# Reading side-chain swaps in a minibinder for UDP-glucose 4-epimerase

The target, UDP-glucose 4-epimerase from Eubacterium (possibly a single domain of it): MIPIILEVAAGEREAVQVFGNDYPTKDGTGVRDFIHVVDLVDAHILGLDKLFRNESAIYNLGNGQGFTVMEMIEAARKVTGHPVSAIITDRRPGDIAISIASSEKAKQELGWEPKYQEVEKIIETAWKFKQSRHEKED

The starting design, a 75-residue minibinder: RFNKEKMEKAYNELLKVFEKHFGGNFDGFFVIEVKKKPSSRDFDFYWSPPDSDDYDEFIHVMVKLNELIYSLINQ

Predicted starting complex, target first:
């Protein structure tokens, strides 16, 4: 989702498609979870330490708050300073209203402490990364 | 076993792989399954990405992550 939104902000895509706006959510659009790459790497390093203790477990990793699709689009407009055109279309088969994860087990058992939980910071990091790339996508 | 220096190296290598393929964040949520394989010392990291058009990119990250983990374990 975020890469597509930022392609629109960069002028590389005409519009982002918003698949449904009648979900029982804050603004009718779906709620999705996102993980900053630093937080994701931290969890993997902590999980690796557990593997060396020869222990088994399953951990869900997510911000746990989630953001609506429209909140992410609005954050992208604010952070990039560019228009981000959105087209509301029908729900996709298999899409759910809210797709977030509880990471309480990871926080309690691994000591995982996510640092980047705000939507504007998540978008800002992704935008800076995109601007640093000069090559075509493979 | 990891010492502090090897753990810091692992962190930086993982960060490079994830930044290259995910652009600073991951859309959706992750499931990490930490388990010992039956009758071996092999380790599994299992990722459960959202439905995504980035399946090929996911496979590339999985391969590089497994190679990195294997290197760290066998040092």
């Amino acid at each position: 989702m975020i890469p597509i939104i930022l392609e629109v902000a960069a002028g590389e895509r005409e519009a982002v498609q918003v698949f449904g706006n009648d979900y029982p959510t804050k603004d009718g659009t779906g709620v999705r979870d996102f993980i900053h790459v630093v937080d994701l790497v931290d969890a993997h390093i902590l999980g690796l330490d557990k593997l060396f203790r020869n222990e088994s477990a399953i951990y869900n990793l997510g911000n746990g708050q989630g953001f609506t699709v429209m909140e992410m689009i609005e954050a992208a407009r604010k952070v990039t300073g560019h228009p981000v055109s959105a087209i509301i279309t029908d729900r996709r088969p298999g899409d759910i209203a809210i797709s977030i994860a509880s990471s309480e087990k990871a926080k309690q058992e691994l000591g995982w402490e996510p640092k980047y939980q705000e939507v504007e910071k998540i978008i800002e990091t992704a935008w800076k990364f995109k601007q640093s790339r000069h090559e075509k996508e493979d | 076993r990891f010492n502090k220096e090897k753990m810091e190296k692992a962190y930086n290598e993982l960060l490079k792989v994830f930044e290259k393929h995910f652009g600073g964040n991951f859309d959706g949520f992750f499931v990490i399954e930490v388990k010992k394989k039956p009758s071996s010392r092999d380790f599994d990291f299992y990722w459960s990405p959202p439905d995504s058009d980035d399946y090929d990119e996911f496979i590339h990250v999985m391969v590089k992550l497994n190679e990195l983990i294997y290197s760290l374990i066998n040092q």

The site on the target includes a helical stretch from Val37 to Phe52, rich in hydrophobic side chains, and another helix bearing Ile122, Thr125, Ala126 and Phe129. Strands at Phe34 to His36 and Ala57 to Leu61 lie alongside, with loop residues such as Asp33, Asn54 and Ser56 nearby.

All the structures and binding effects described here come from computation, and none has been measured. Each variant is compared with the template, the best design up to that point. The first template is the starting design, which the model cannot place on the target with confidence.

## 1. Positions 26 and 36

What happens with alanine in place of Phe26, in the binder's first strand, and leucine in place of Lys36, in a loop? Predicted binding stays about the same, and the template is kept.

One swap removes an aromatic ring, and the other trades a positive charge for a hydrophobic branch. Neither design has a reliable position on the target, so there are no contacts to compare.

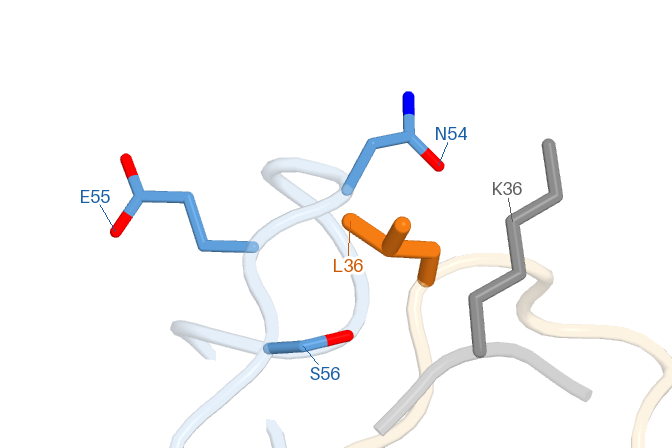
Leucine in place of Lys36 near target Asn54, Glu55 and Ser56, with the old side chain gray, the new one orange and the target's residues blue. Only one of the repeated predictions is pictured each time, with dashes for its possible hydrogen bonds; a bond that most other predictions lack is treated as absent in the text.

## 2. Positions 2, 14, 27 and 43

How does the binder fare with leucine in place of Phe2, serine in place of Leu14, isoleucine in place of Asp27 and isoleucine in place of Phe43? It is a poorer predicted binder.

Both loop phenylalanines lose their rings, the first helix gains a small polar residue, and the first strand loses a charge. Serine may support the helix less well than leucine, but the placement remains uncertain and no swap can be singled out.

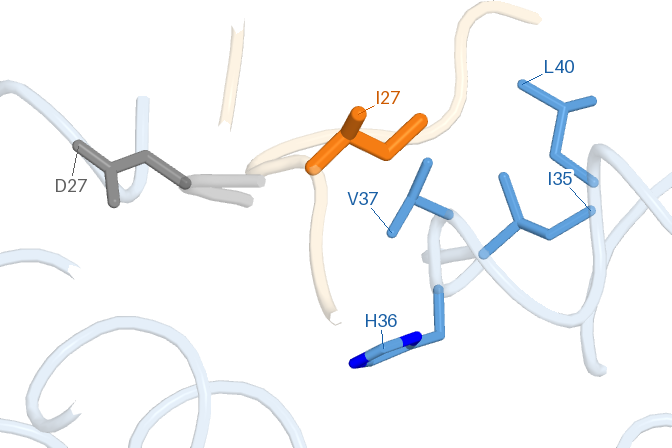
Isoleucine in place of Asp27 near target Ile35, His36, Val37 and Leu40, with the old binder laid onto the new pose.

## 3. Positions 18 and 33

What follows from asparagine in place of Phe18, in the first helix, and histidine in place of Glu33, in the second strand? The calculation disfavors the pair.

Asparagine offers far less nonpolar surface than phenylalanine and is a weak helix former, either of which could matter. Without a dependable pose, its effect cannot be separated from that of the histidine.

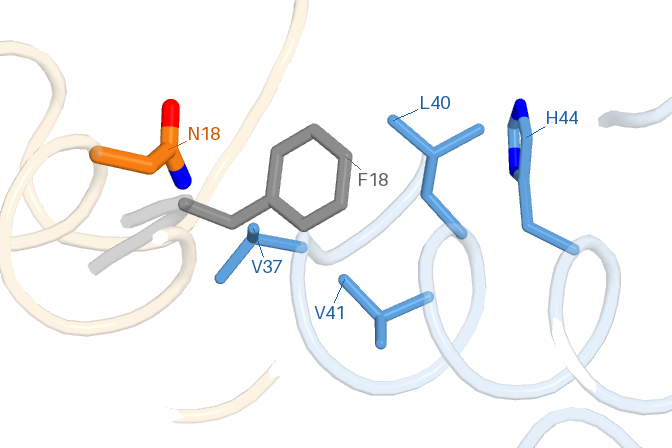
Asparagine in place of Phe18, with target Val37, Leu40, Val41 and His44.

## 4. Positions 19, 29, 30 and 32

What is the effect of alanine in place of Glu19, tryptophan in place of Phe29, leucine in place of Phe30 and glutamate in place of Ile32? The variant is expected to be a weaker binder.

The first helix loses a charge and a loop ring grows. In the second strand, one hydrophobic side chain shrinks and another turns acidic. That charge would be costly if buried, though no trustworthy contacts show whether it is.

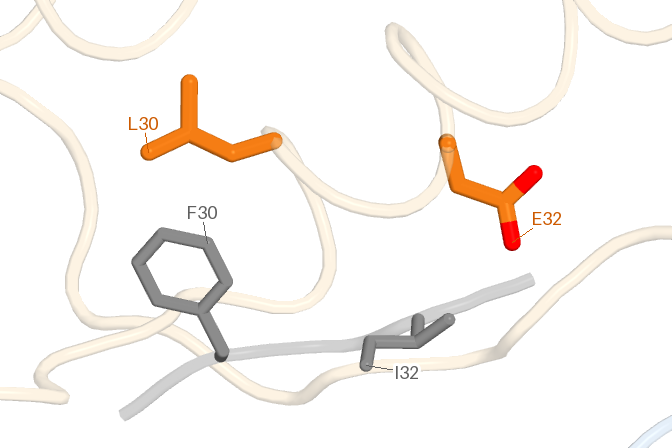
Leucine in place of Phe30 and glutamate in place of Ile32, with the old binder laid onto the new pose and no target residue close enough to draw.

## 5. Positions 32 and 43

How do valine in place of Ile32 and asparagine in place of Phe43 affect the design? Together they are predicted to weaken binding.

Valine keeps the branched shape that suits a strand but is a carbon shorter, while asparagine makes a hydrophobic loop position polar. Lost nonpolar surface is a possible cause, although the binder still has no settled place on the target.

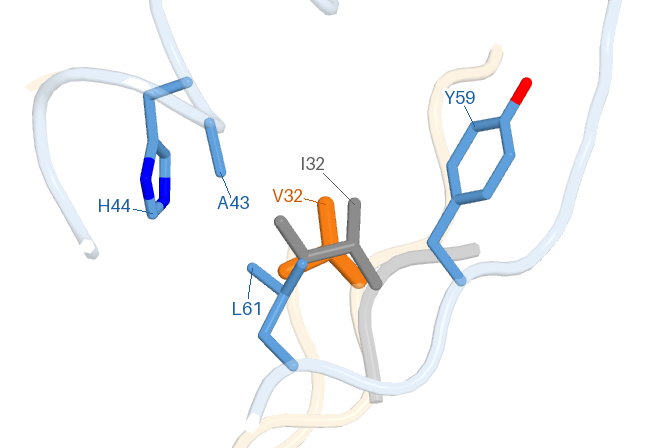
Valine in place of Ile32, with target Ala43, His44, Tyr59 and Leu61.

## 6. Positions 14, 32, 35 and 73

What comes of phenylalanine in place of Leu14, alanine in place of Ile32, aspartate in place of Lys35 and glycine in place of Ile73? The set is predicted to be damaging.

It adds bulk to the first helix, trims the second strand, reverses a loop charge and puts flexible glycine in the second helix. Every replacement of Ile32 so far accompanies a setback, which hints that its bulk is useful. None comes alone, however, and none yields a clear interface.

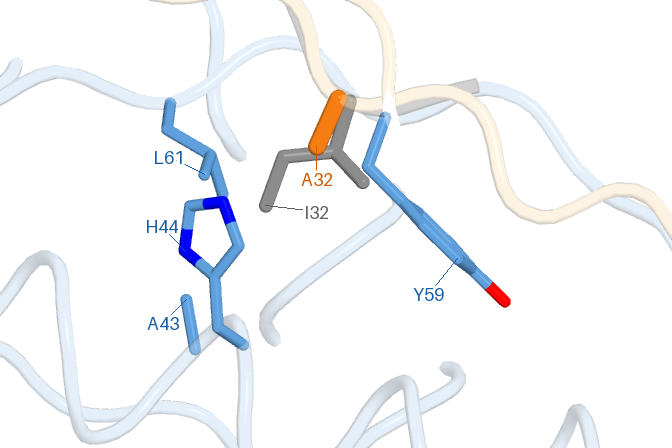
Alanine in place of Ile32, with target Ala43, His44, Tyr59 and Leu61.

## 7. Positions 2, 27, 30 and 45

Where do tryptophan in place of Phe2, glutamate in place of Asp27, valine in place of Phe30 and tyrosine in place of Phe45 leave the design? They make it a poorer predicted binder.

Most of these swaps preserve chemical character, including the added hydroxyl on the third strand's aromatic ring. Position 30 again loses its ring, but the pose is too uncertain to tie the result to it.

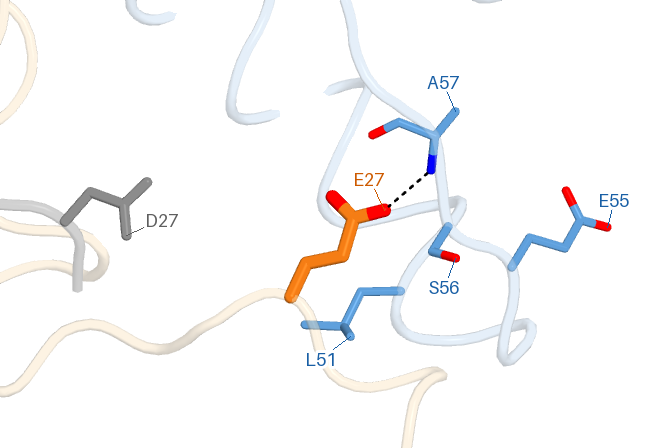
Glutamate in place of Asp27 near target Leu51, Glu55, Ser56 and Ala57, with the old binder laid onto the new pose.

## 8. Positions 20, 23, 28 and 72

What about valine in place of Lys20, leucine in place of Gly23, asparagine in place of Gly28 and valine in place of Leu72? This combination is disfavored by the calculation.

Each helix receives a valine, whose branching near the backbone suits helices poorly. The loops lose glycines, which can bend in ways other residues resist. The cost may lie in the binder's own fold, but no reliable contacts are available to explain it.

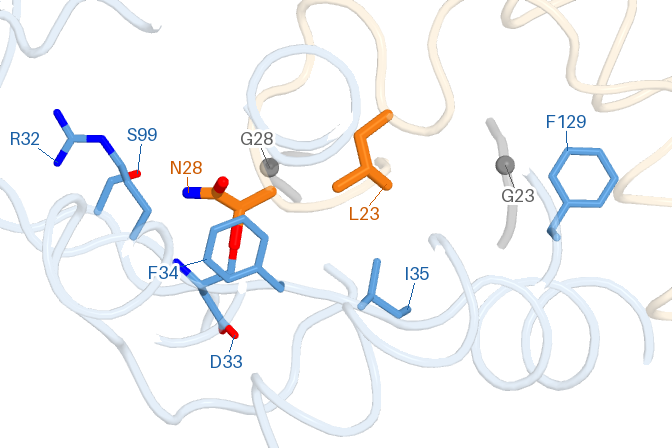
Asparagine in place of Gly28 and leucine in place of Gly23, with target residues including Asp33, Phe34, Ile35 and Phe129.

## 9. Positions 2 and 33

How does the design respond to methionine in place of Phe2 and phenylalanine in place of Glu33? Weaker binding is expected.

A ring near the binder's N-terminus becomes a flexible chain, and a charged strand residue becomes aromatic. The added hydrophobic surface does not bring a definite pose, and the cause of the decline stays open.

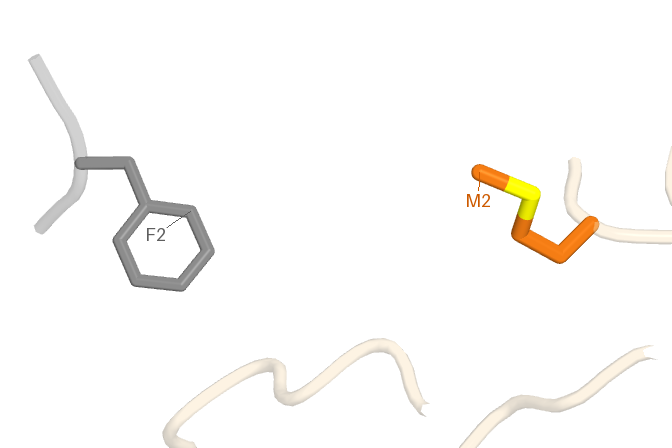
Methionine in place of Phe2, with the old binder laid onto the new pose and no target residue near enough to show.

## 10. Positions 11 and 73

What results from leucine in place of Tyr11 and valine in place of Ile73? The swaps are predicted to weaken binding.

Each shortens a side chain in one of the binder's helices, and position 11 also loses a hydroxyl. Smaller residues might leave gaps in the packing, but the model still cannot say where the binder sits.

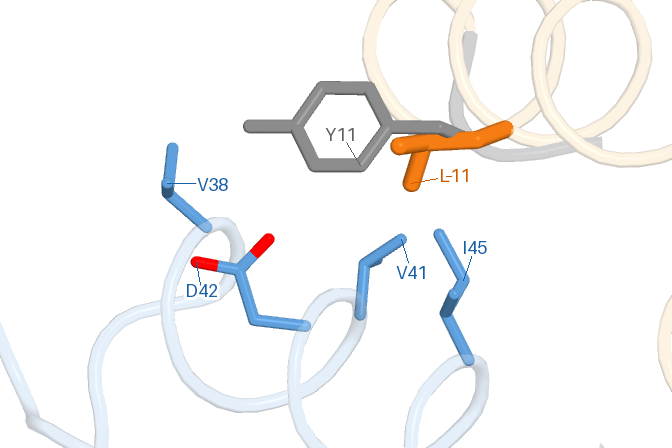
Leucine in place of Tyr11, with target Val38, Val41, Asp42 and Ile45.

## 11. Positions 2, 15, 33 and 34

What do glutamate in place of Phe2, alanine in place of Leu15, lysine in place of Glu33 and leucine in place of Val34 do together? The result is a poorer predicted binder.

The N-terminal loop and first helix lose hydrophobic bulk, while the second strand gets a charge reversal and a longer side chain. With the placement unresolved, a helpful swap could easily be hidden among harmful ones.

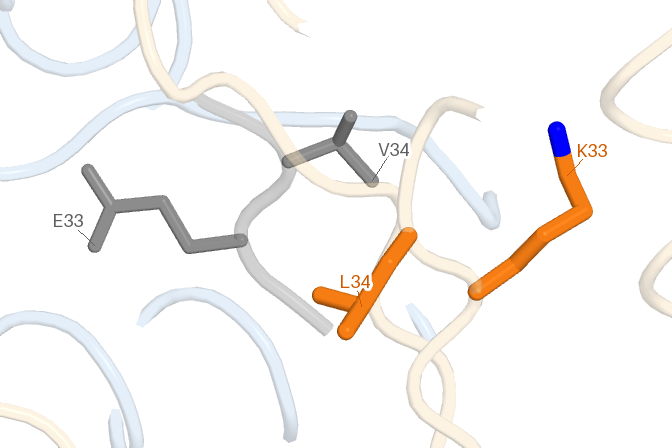
Leucine in place of Val34 and lysine in place of Glu33, with the old binder laid onto the new pose and no target residue within drawing range.

## 12. Positions 34, 36, 47 and 51

What is the outcome of methionine in place of Val34, arginine in place of Lys36, leucine in place of Trp47 and glutamate in place of Asp51? The calculation disfavors this variant.

Both loop swaps keep their charge. The strand swaps are more drastic, removing valine's branching and tryptophan's broad ring with its hydrogen-bond donor. They are plausible suspects, though no firm interface supports that inference.

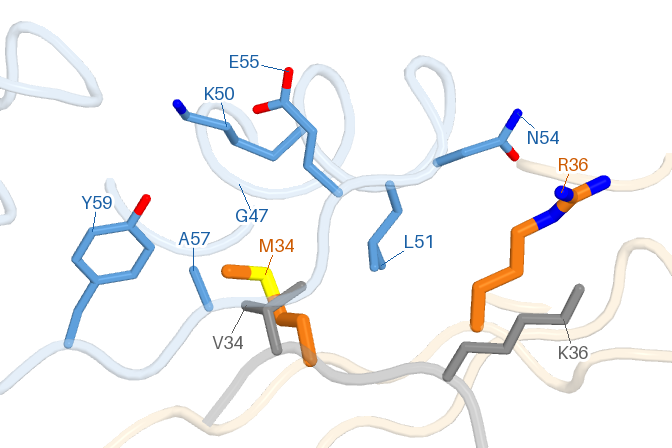
Methionine in place of Val34 and arginine in place of Lys36, with target residues including Gly47, Leu51, Asn54 and Tyr59.

## 13. Positions 28 and 31

How do isoleucine in place of Gly28 and leucine in place of Val31 compare with the template? They are predicted to be damaging.

Isoleucine restricts the loop's backbone, and leucine is less inclined than valine to form a strand. Both replacements of Gly28 so far occur in poorer predicted binders, so flexibility there may matter. The pose remains too doubtful to check.

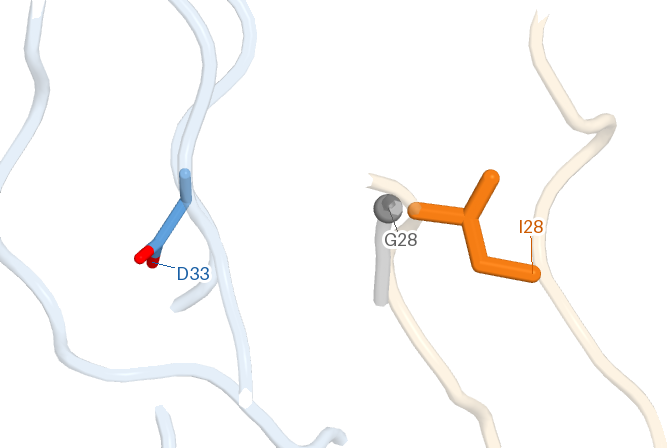
Isoleucine in place of Gly28, with target Asp33.

## 14. Positions 19 and 34

What changes with tyrosine in place of Glu19 and tyrosine in place of Val34? The pair is predicted to be tolerated, with binding about level with the template's, and is not carried forward.

This variant does have a confident pose. Binder Tyr19, in the first helix, rests against target Val37 and Phe129, nonpolar partners that suit a ring. Binder Tyr34 lies over target Gly47 and hydrogen-bonds to the backbone of His44, while its own backbone pairs with target Ala57. Plausible contacts alone evidently do not guarantee better predicted binding.

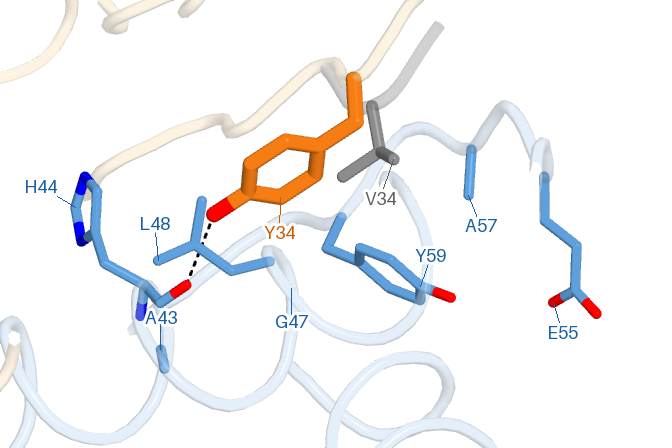
Tyrosine in place of Val34, with target residues including His44, Gly47, Ala57 and Tyr59.

## 15. Positions 2, 28, 33 and 45

What happens with valine in place of Phe2, tryptophan in place of Gly28, aspartate in place of Glu33 and leucine in place of Phe45? This design is expected to be a weaker binder.

Two phenylalanine rings disappear, a strand's acidic side chain shortens, and the loop glycine becomes the bulkiest residue available. That fits the earlier pattern at positions 2 and 28, but neither this variant nor the template offers dependable contacts.

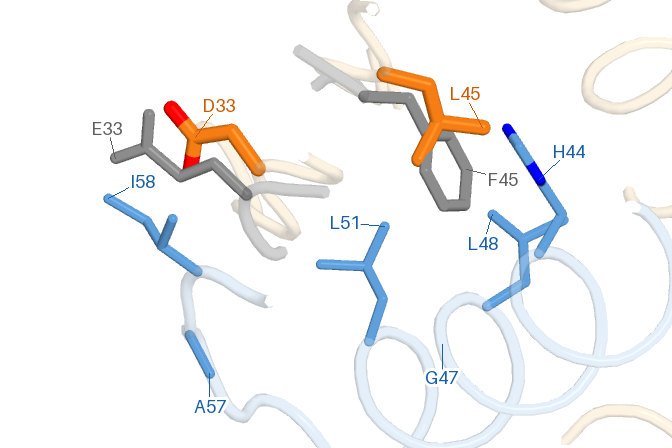
Leucine in place of Phe45 and aspartate in place of Glu33, with target residues including His44, Gly47, Leu48 and Ile58.

## 16. Positions 24 and 36

What is the effect of alanine in place of Gly24 and arginine in place of Lys36, both in loops? The variant is a better predicted binder and becomes the template.

Where the old template had no reliable contacts, binder Ala24 now nestles against target Ala126 and Phe129 and forms a backbone-to-backbone hydrogen bond with Val37. Its methyl group may fill a small nonpolar space while steadying the loop.

Binder Arg36 lies against target Asn54 and hydrogen-bonds to it, and its backbone bonds to target Ser56. A long side chain with a polar tip suits this polar loop. The same arginine appears in the disfavored variant 12, however, and neither swap is tested alone, so the credit belongs to the pair.

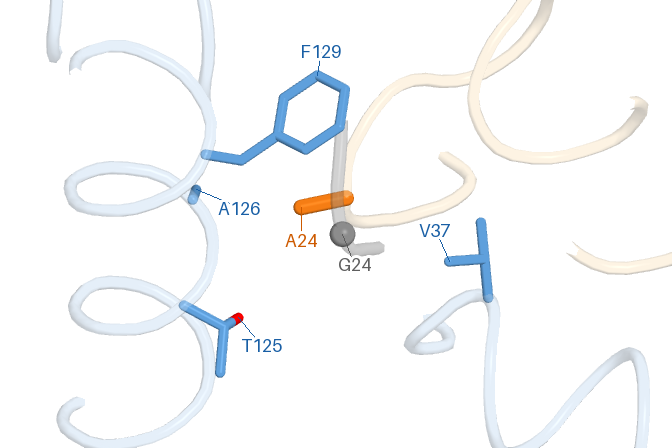
Alanine in place of Gly24, with target Val37, Thr125, Ala126 and Phe129.

## 17. Positions 17, 26, 33 and 44

How does the new template respond to leucine in place of Val17, alanine in place of Phe26, lysine in place of Glu33 and valine in place of Asp44? These swaps are predicted to strengthen binding greatly, and all are kept.

Binder Asp44, in a loop, has no lasting contact with the target, whereas Val44 meets target Leu51, a natural partner for a nonpolar side chain. Ala26 gives up the old ring's contact with target Leu40 but keeps the backbone hydrogen bond with Ile35. Lys33 leans on target Ile58 just as the glutamate does. Position 17 makes no steady target contact with either residue, so leucine may act by favoring the first helix.

The interface also shifts elsewhere. Binder Phe22 gains contact with target Val37, and binder Phe30 moves from target His44 to Ile35. Binder Leu14 loses touch with target Ile45, as does binder Ile73 with target Phe52.

No single swap can claim the gain. Ala26 appears in the neutral variant 1 and Lys33 in the disfavored variant 11, so their value may depend on the surrounding sequence.

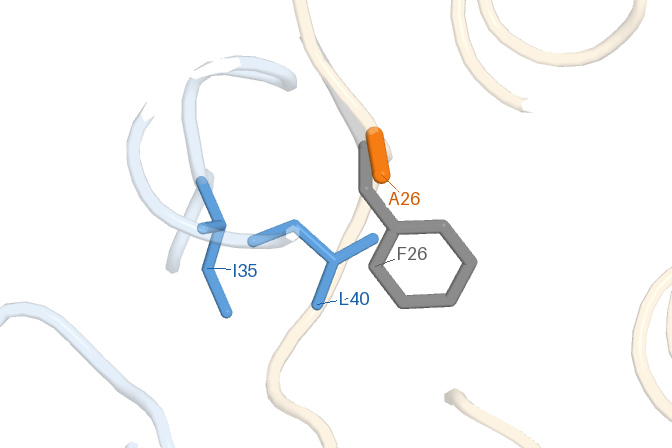
Alanine in place of Phe26, with target Ile35 and Leu40.

## The resulting design and what the target wants

The best design overall is variant 17: RFNKEKMEKAYNELLKLFEKHFGANADGFFVIKVKRKPSSRDFVFYWSPPDSDDYDEFIHVMVKLNELIYSLINQ

It carries Ala24 and Arg36 from variant 16, plus Leu17, Ala26, Lys33 and Val44. It is a far better predicted binder than the starting design, with a confidently modelled interface.

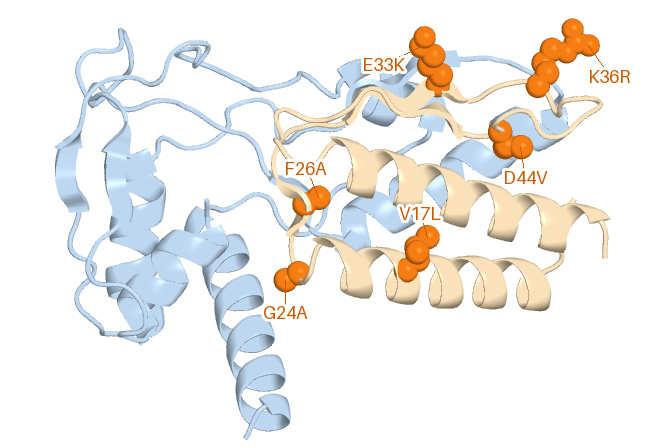
The whole final complex, with the target pale blue, the binder pale orange and the side chains that differ from the start as orange spheres.

The predictions favor broad hydrophobic coverage of the target's helix from Val37 to Phe52. Binder Tyr11, Leu14, Leu15, Phe18 and Phe22 cover the stretch around Val37, Leu40 and Val41. Binder Phe2, Met7, Phe45 and Ile69 gather around target Leu48, while Val34 and Val44 meet Leu51. Binder Trp47 supplies both a ring and a hydrogen bond to target His44.

They also favor backbone pairing along the target's strands. Binder Ala26 and Gly28 bond to target Ile35 and Asp33, and binder Phe30, Ile32 and Val34 bond to target Leu61, Tyr59 and Ala57, adding hydrophobic packing as well. At the edges, the favored design has a small residue at position 24 against target Ala126 and Phe129, polar Asn25 bonding to target Thr125, and long, polar Arg36 beside target Asn54.

The calculations argue for caution about replacing Phe2, shrinking or adding polarity at Phe18, Phe30 or Ile32, and putting a side chain on Gly28. These warnings come from combined swaps in uncertain poses, so they are tentative. Overall, the predictions favor nonpolar side chains on the target's helical face, with strands and loops free to make their backbone hydrogen bonds.